# Mutational analysis of a nanobody against a bacterial adenylyltransferase

The target is a probable bacterial nicotinate-nucleotide adenylyltransferase, an enzyme family involved in NAD biosynthesis. Its site combines loops bearing Glu46, Arg80, Phe82 and Trp114 with helices bearing Asp110 and Thr113.

Target sequence: MRIAIMGGTFNPIHYGHLRIAEEAREALSLDKVVFMPANIAPHKTESPALPEARTEMIRLSIAGNRFFEVSDIEIKRGGRSFTIDTLRALKENDKSLDISLIIGNDSFNDITTWCEYESIFELSSFIVVERPGYPVKKPGEVLPVELARKFWYDAGKGMFLNSFGTTLTYLSTTLMDIASSDLRAKVREGASVRYMLPDPVIEYIQKTGLYK

Starting nanobody: QVQLVESGGGSVQAGGSLRLSCAASGYTVKDSIEGWFRQAPGKEREGVAALITKTGRTYYADSVKGRFTVSLDNAKNTVYLQMNSLKPEDTALYYCAAVRYASYGLLDLEEYDYWGQGTQVTVSA

Structure prediction before any mutation:
Amino acid sequence: MRIAIMGGTFNPIHYGHLRIAEEAREALSLDKVVFMPANIAPHKTESPALPEARTEMIRLSIAGNRFFEVSDIEIKRGGRSFTIDTLRALKENDKSLDISLIIGNDSFNDITTWCEYESIFELSSFIVVERPGYPVKKPGEVLPVELARKFWYDAGKGMFLNSFGTTLTYLSTTLMDIASSDLRAKVREGASVRYMLPDPVIEYIQKTGLYK
Amino acid sequence: QVQLVESGGGSVQAGGSLRLSCAASGYTVKDSIEGWFRQAPGKEREGVAALITKTGRTYYADSVKGRFTVSLDNAKNTVYLQMNSLKPEDTALYYCAAVRYASYGLLDLEEYDYWGQGTQVTVSA
């Protein structure tokens, strides 16, 4: 079973997230895309919406798409969410999973700041979504030399392969200039967020009073 | 115990400059990710700048690009935010923050484990 994980805060989820996930699913013929809201320690006055609310907004937004799922695995685990721990848990539960991570090229360019990032390449492929304003960097430009030389480009497949048996694919998607922080600001100001995220999510935000 | 202490805030006229300092103790800044955030009255705290100290790589919010510069002094275990060409819109309480590992966004406040108490910057028209 070939799945991709789209991690993040999703505070809230919006069409920018949904469009990227759908285009990645189509381009790579994935069986599923799993949205994984991060577990985030609360701040006194500046906490994101509660994990249950963020999860519910995702569920509402993906309703009717048989390829999309939401998982609260990171929330239930508690503590700071590290991607390597999530990958180990998923592989332990089903060793046959073929896992890809969907991330932006901005995040990929800084992958060496991720906890145990070398091990992430052993357990997961990457789908790097190209975003304007950040350079698109190849493995040799991002990774230390010892790790970088384990990667090579396969023109027939249109992707990088590596000695771990995982892959690295760069993908151009429809660009949507939508940011969750801008949406939260609009809600606080009483401005409309219609057409930037699904109506059921807007209704949920209004009913619960989130972001005011 | 990790502690972050901001200083260097104050009042300045539009077009002026200030340099904020973030003195760190309980860890070495050379092996961390250091961020600057700000909060104007009635608004959410927002990311302003970030520095990956090991590589020197920097990030800036669009609203401050070209005007603000983050830098590091390893000997003093201190991170700086140089703020030039200040505007009234820059008026806010400024916080420094730190984390050992990133996940998704270096200007997202959720990524940071340790926070200072803030220093006020006021820019008059």
């Amino acid at each position: 079973m070939r799945i991709a994980i789209m991690g993040g805060t999703f505070n809230p989820i919006h069409y920018g997230h949904l469009r990227i996930a759908e285009e990645a699913r189509e381009a790579l013929s994935l069986d599923k895309v799993v949205f994984m809201p991060a577990n985030i320690a609360p701040h006194k006055t500046e906490s994101p919406a509660l994990p249950e609310a963020r999860t519910e907004m995702i569920r509402l937004s993906i309703a009717g798409n048989r390829f999309f799922e939401v998982s609260d695995i990171e929330i239930k685990r508690g503590g700071r969410s590290f991607t390597i721990d999530t990958l180990r848990a998923l592989k332990e539960n089903d060793k046959s999973l073929d896992i890809s991570l969907i991330i932006g090229n901005d995040s990929f360019n800084d992958i060496t700041t991720w906890c145990e990032y070398e091990s992430i390449f052993e357990l997961s492929s990457f789908i790097v979504v190209e975003r304007p304003g950040y350079p698109v960097k190849k493995p040799g430009e991002v990774l230390p030399v010892e790790l970088a030389r384990k990667f090579w480009y396969d023109a027939g497949k249109g992707m990088f392969l590596n000695s771990f048996g995982t892959t690295l694919t760069y993908l151009s998607t429809t660009l949507m200039d939508i940011a969750s922080s801008d949406l939260r600001a609009k809600v606080r100001e009483g401005a409309s967020v219609r057409y930037m995220l699904p109506d059921p999510v807007i209704e949920y935000i209004q009913k619960t009073g989130l972001y005011k | 115990q990790v502690q972050l202490v901001e200083s260097g805030g104050g009042s300045v006229q539009a077009g002026g400059s200030l340099r904020l300092s973030c003195a760190a103790s309980g860890y070495t800044v050379k092996d961390s990710i250091e961020g600057w955030f700000r909060q104007a009255p009635g608004k959410e705290r927002e990311g302003v700048a970030a520095l990956i100290t090991k590589t020197g790589r920097t990030y800036y919010a669009d609203s401050v690009k070209g005007r603000f510069t983050v830098s590091l002094d390893n000997a003093k275990n201190t991170v700086y935010l140089q703020m030039n060409s200040l505007k009234p819109e820059d008026t806010a309480l400024y916080y420094c923050a730190a984390v050992r590992y990133a996940s998704y966004g270096l200007l997202d406040l959720e990524e940071y484990d340790y926070w200072g108490q803030g220093t006020q910057v006021t820019v008059s028209a």

All structures and binding outcomes here are computed rather than measured. Numbering is sequential along each chain and follows no antibody scheme. Each design mutates the running best, initially the starting nanobody, and is compared with it.

## R100Y

With R100Y, predicted binding suffers greatly. The binder's Arg100, in CDR3, only grazes the target's Thr113, yet the tyrosine variant cannot be placed reliably. So faint a contact does not explain the loss; arginine may support the loop's shape.

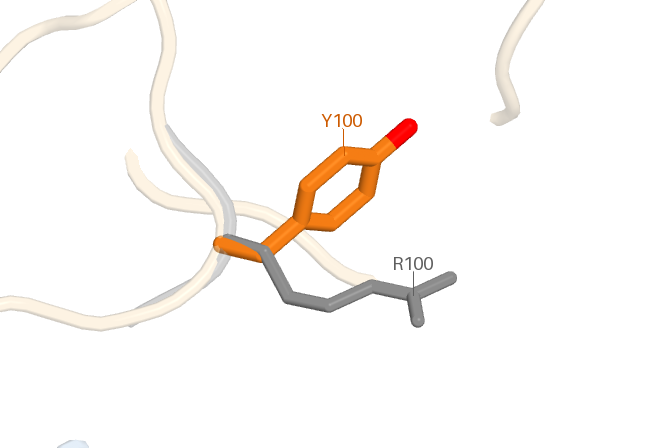
R100Y laid onto the earlier pose, with the old side chain gray, the new one orange and no target residue (otherwise blue) near enough to draw. Dashes in these pictures mark polar contacts in a single prediction; the text follows the consensus of the predictions, so the two can differ.

## E110F

The effect of E110F is to raise predicted affinity. In CDR3, Glu110 rests against the target's Ile40, whereas phenylalanine also reaches His43, Glu46, Ser47 and Pro48. The ring probably fills this loop surface better and removes a negative charge near Glu46. Although the binder's Arg45 loses its backbone hydrogen bond to Glu46, this design becomes the running best.

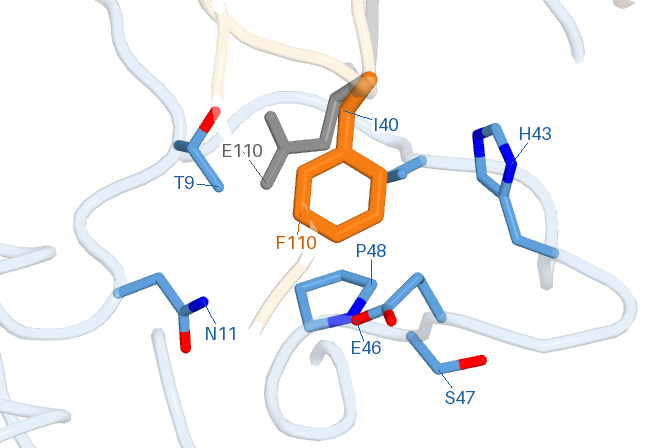
E110F beside the target's Ile40, His43, Glu46, Ser47 and Pro48.

## S103M

By the model's reckoning, the S103M variant is a weaker binder than the running best. Ser103 of CDR3 lightly brushes the target's Arg80, Ser81, Phe82 and Trp114, while methionine lies against Ser81 and Phe82. The added packing does not help, perhaps because a long, nonpolar chain suits this spot poorly.

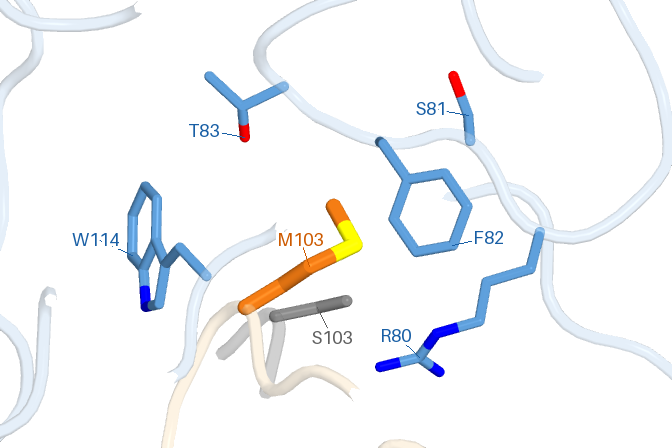
S103M with the target's Arg80, Ser81, Phe82, Thr83 and Trp114.

## Y101S/F110E

Under Y101S/F110E, modelled binding suffers severely. Tyr101 of CDR3 had lain against the target's Phe82 and Cys115, its backbone hydrogen-bonded to Arg80. With its ring removed and the binder's Phe110 reverted, no dependable pose emerges. The reversion undoes an earlier gain, so the serine's share of the loss is unknown.

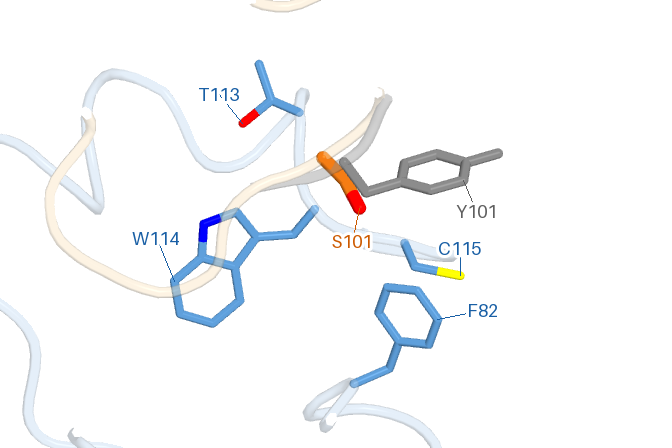
Y101S laid onto the earlier pose, near the target's Phe82, Thr113, Trp114 and Cys115.

## I33F

What I33F does is lower predicted affinity sharply. Ile33 of CDR1 sits against the target's Thr113, and with phenylalanine the binder's placement becomes uncertain. The ring may not fit the space that isoleucine occupies.

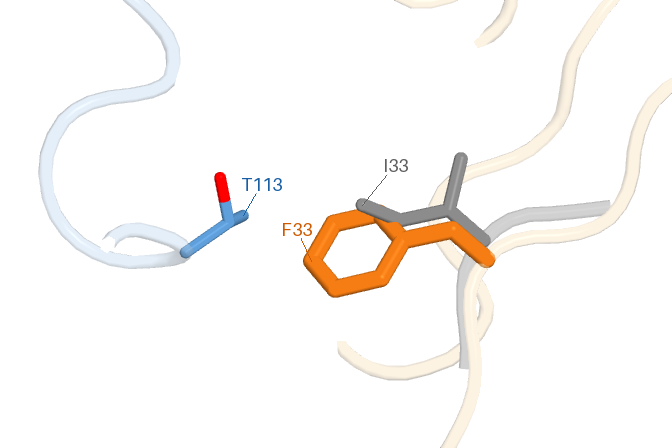
I33F beside the target's Thr113.

## Y101M

The model rates the Y101M variant a weaker binder than the running best. Methionine yields no trustworthy pose, even with the binder's Phe110 retained. A flexible chain appears to be a poor substitute for a flat ring against the target's Phe82 and Cys115.

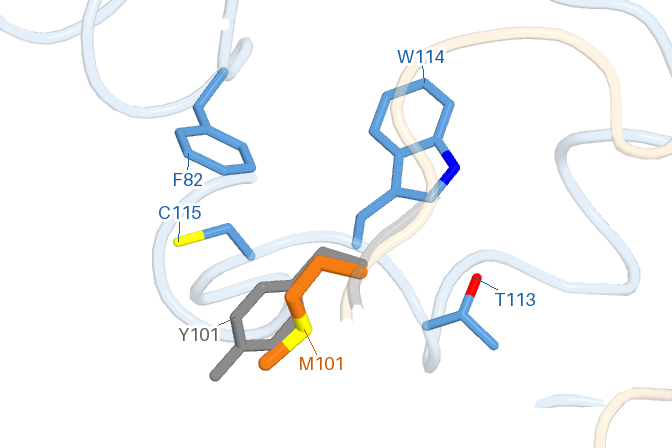
Y101M near the target's Phe82, Thr113, Trp114 and Cys115.

## A102F

In the case of A102F, predicted binding suffers. Ala102 of CDR3 forms a main-chain hydrogen bond with the backbone of the target's Thr113; phenylalanine touches that residue but loses the bond. The binder's Arg45 regains its bond to Glu46, while Phe110 leaves the target's His43. A small residue probably lets the two backbones approach.

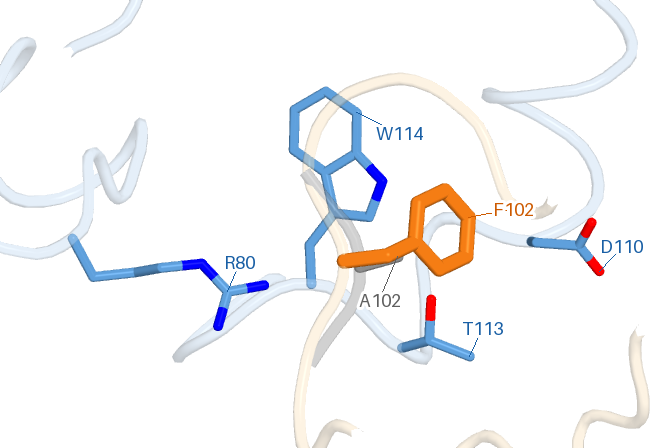
A102F with the target's Arg80, Asp110, Thr113 and Trp114.

## I52P/Y59K

Together, I52P/Y59K raise predicted affinity greatly. In CDR2, Ile52 touches the target's Asp110 and Thr113, and proline keeps only Thr113. Tyr59 hydrogen-bonds to Asp110, whereas lysine forms salt bridges with both Asp106 and Asp110 and still lies against Tyr134.

The binder's Arg57 trades its salt bridge with Asp110 for hydrogen bonds to the backbone of Glu141 and Val142, and its Lys65 bonds to the backbone of Gly133. A positive charge plausibly suits this acidic patch, though the pair does not separate the two contributions. Both mutations are carried forward.

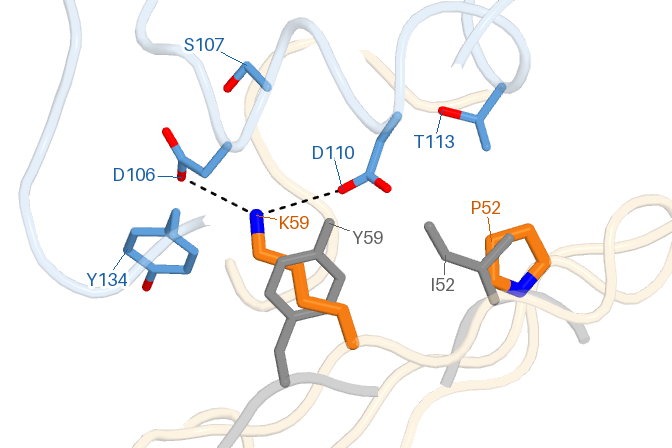
I52P/Y59K facing the target's Asp106, Asp110, Thr113 and Tyr134.

## K59L

As modelled, the K59L variant binds more weakly than the running best. Leucine cannot form lysine's salt bridges and hardly reaches the target's Asp110 and Tyr134. The binder's Arg57 also loses Val142, and its Leu106 loses Thr113. This supports a role for the charge at position 59.

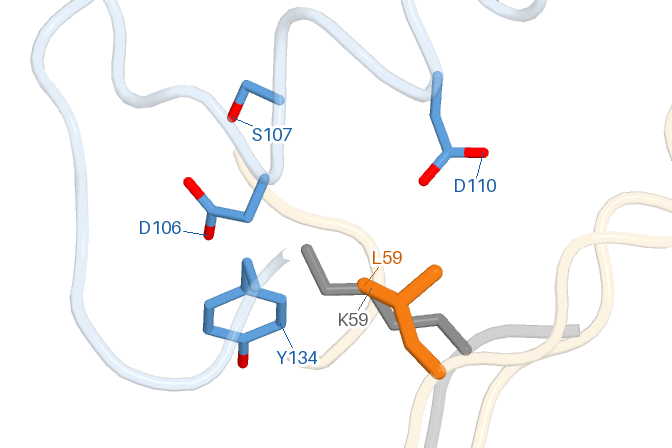
K59L near the target's Asp106, Asp110 and Tyr134.

## L106T

With L106T, computed binding suffers greatly. Leu106 of CDR3 rests on the target's Asp110 and Thr113, which the shorter threonine scarcely reaches. A new hydrogen bond from the binder's Ser103 to the backbone of Ser81 does not compensate, suggesting that leucine's nonpolar bulk matters.

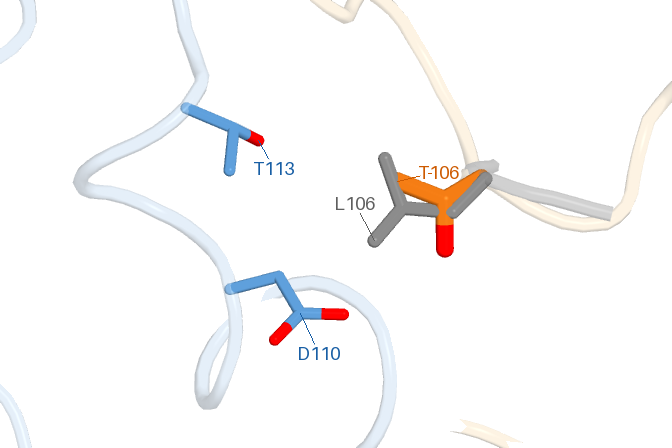
L106T beside the target's Asp110 and Thr113.

## P52T/L109I

The effect of P52T/L109I is a steep fall in predicted affinity. Thr52 in CDR2 still touches the target's Thr113, and Ile109 in CDR3 still touches Glu46. The binder's Arg57 gains a bond to the backbone of Asn109, while Leu106 loses Thr113. These modest changes hardly explain the result, and neither mutation can be singled out.

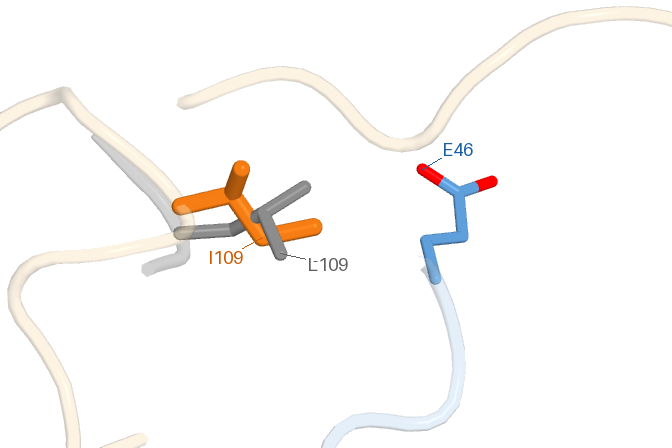
L109I beside the target's Glu46.

## Y101E/Y104F

By the model's reckoning, the Y101E/Y104F variant is a much weaker binder than the running best. Glu101 gives up tyrosine's backbone bond to the target's Arg80, instead touching Phe82 and Trp114 and hydrogen-bonding to Thr83 and Cys115. Tyr104 had met the target's Ala38 and Ser107, whereas Phe104 lies against the target's Ile102, Ile103 and Gly104.

The binder's Ala102 also loses its hold on Thr113. CDR3 seems to have shifted unfavorably, and either mutation could be responsible.

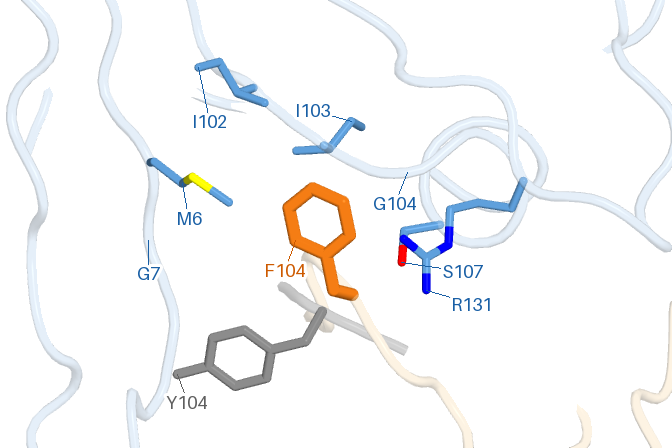
Y104F, with the old binder laid onto the new pose, near the target's Ile102, Ile103, Gly104 and Ser107.

## I33L

For I33L, predicted binding suffers greatly. Leucine matches isoleucine in size but keeps no stable contact with the target, losing Thr113. Taken with I33F, this suggests that the position depends on isoleucine's branched shape as well as its hydrophobicity.

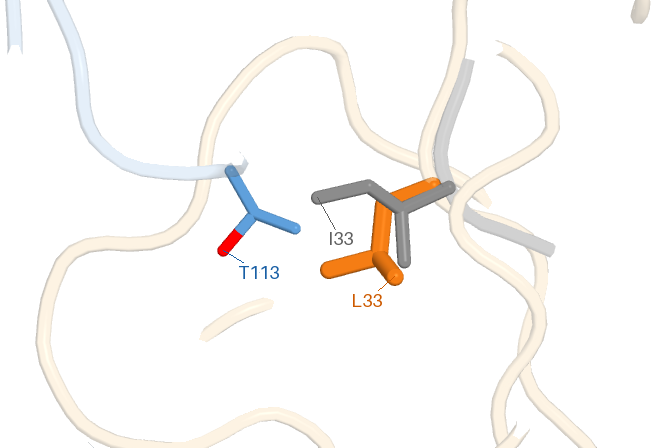
I33L near the target's Thr113.

## E111D

E111D leaves predicted affinity essentially unchanged. The shorter aspartate in CDR3 keeps the backbone hydrogen bond to the target's Arg80 but loses glutamate's salt bridge. That bridge may therefore contribute little. The running best retains Glu111.

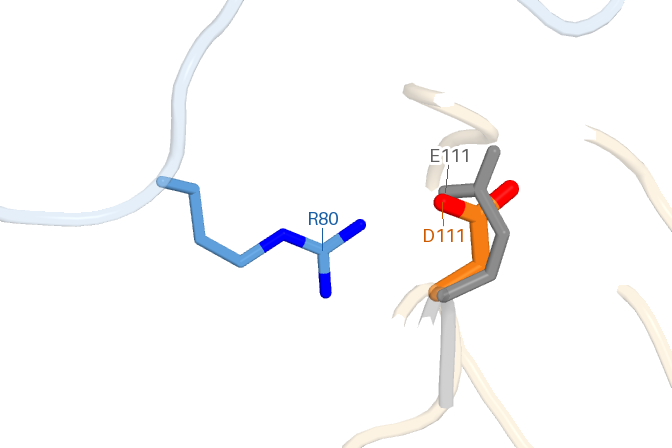
E111D beside the target's Arg80.

## L106Q

The model judges the L106Q variant a weaker binder than the running best. Glutamine, like threonine, only skims the target's Asp110 and Thr113. Contacts around CDR2 rearrange: the binder's Thr55 gains a hydrogen bond to Asp110 and Arg57 exchanges Val142 for Asn109, while Pro52 loses Thr113 and Lys65 loses Gly133. Length alone does not seem to replace leucine's nonpolar packing.

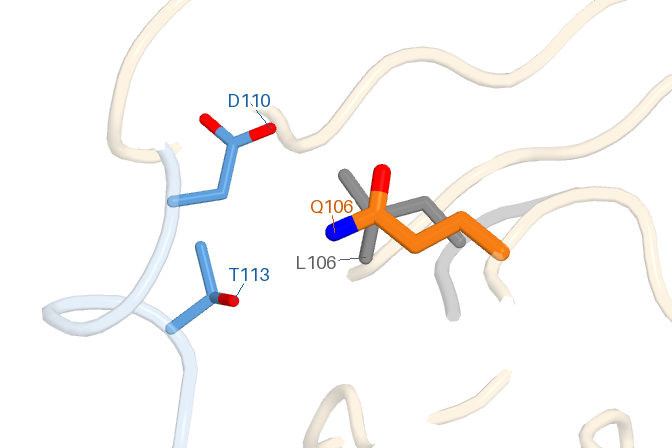
L106Q beside the target's Asp110 and Thr113.

## S103D

With S103D, predicted binding improves. Where serine makes only glancing contact, aspartate settles against the target's Phe82 and Trp114. It hydrogen-bonds to the side chain of Thr83 and the backbones of Thr83 and Cys115, and its own backbone bonds to Trp114.

A short carboxylate appears to satisfy polar groups that methionine could not. The binder's Ala102 gains a hydrogen bond to Thr113, although Arg57 loses Glu141 and Lys65 loses Gly133. This design becomes the running best.

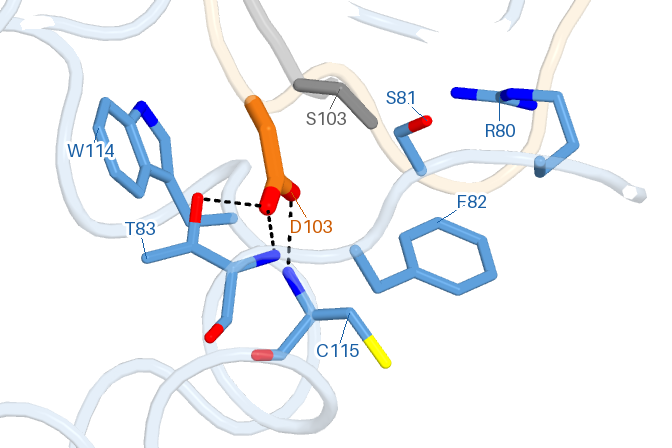
S103D among the target's Phe82, Thr83, Trp114 and Cys115.

## Y101W

Y101W leaves predicted affinity about where it was. Tryptophan preserves the backbone bond to the target's Arg80 and the packing against Phe82 and Cys115, and adds Trp114 without evident benefit. An aromatic ring seems to be the shared requirement, and Tyr101 is retained.

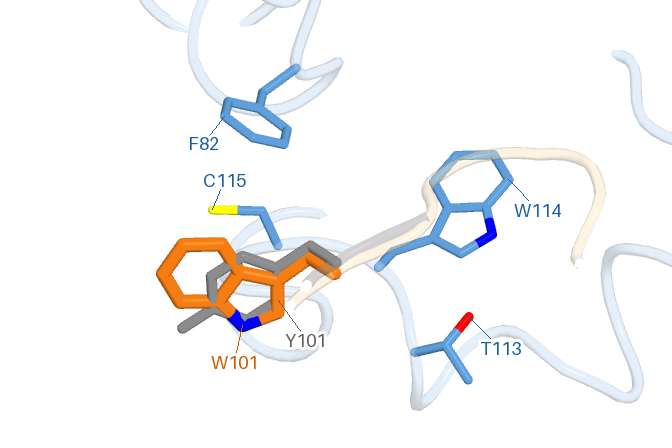
Y101W near the target's Phe82, Thr113, Trp114 and Cys115.

## The final design

The best design overall carries I52P/Y59K/S103D/E110F. It is predicted to bind far better than the starting nanobody, and its interface is modelled with confidence.

Final sequence: QVQLVESGGGSVQAGGSLRLSCAASGYTVKDSIEGWFRQAPGKEREGVAALPTKTGRTKYADSVKGRFTVSLDNAKNTVYLQMNSLKPEDTALYYCAAVRYADYGLLDLFEYDYWGQGTQVTVSA

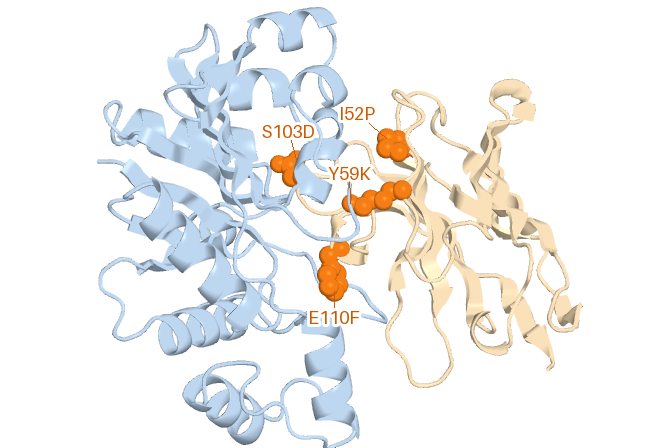
The final complex, with the target pale blue, the binder pale orange and the side chains that differ from the start as orange spheres.

## What the target wants from a binder

The predictions favor a CDR3 with an aromatic residue at 101 against the target's Phe82 and Cys115, a small alanine at 102 beside Thr113, and aspartate at 103 to bond with Thr83 and Cys115. They also favor phenylalanine at 110, against the target's loop from Ile40 to Pro48.

Around the target's Thr113, the modelled preference is for the binder's Ile33 and Leu106. Lysine at 59, adopted together with Pro52, complements the target's Asp106 and Asp110. Arg100 is worth retaining despite its faint contact, while position 111 accepts either acidic residue. Tyr104 and Leu109 were changed only in pairs, so their individual importance is unresolved.

The predictions argue against reshaping position 33, adding bulk at 102, placing methionine at 101 or 103, removing the charge at 59 and making 106 polar. Additional contacts alone do not ensure better predicted binding; each side chain appears to need the shape and polarity of the surface it meets.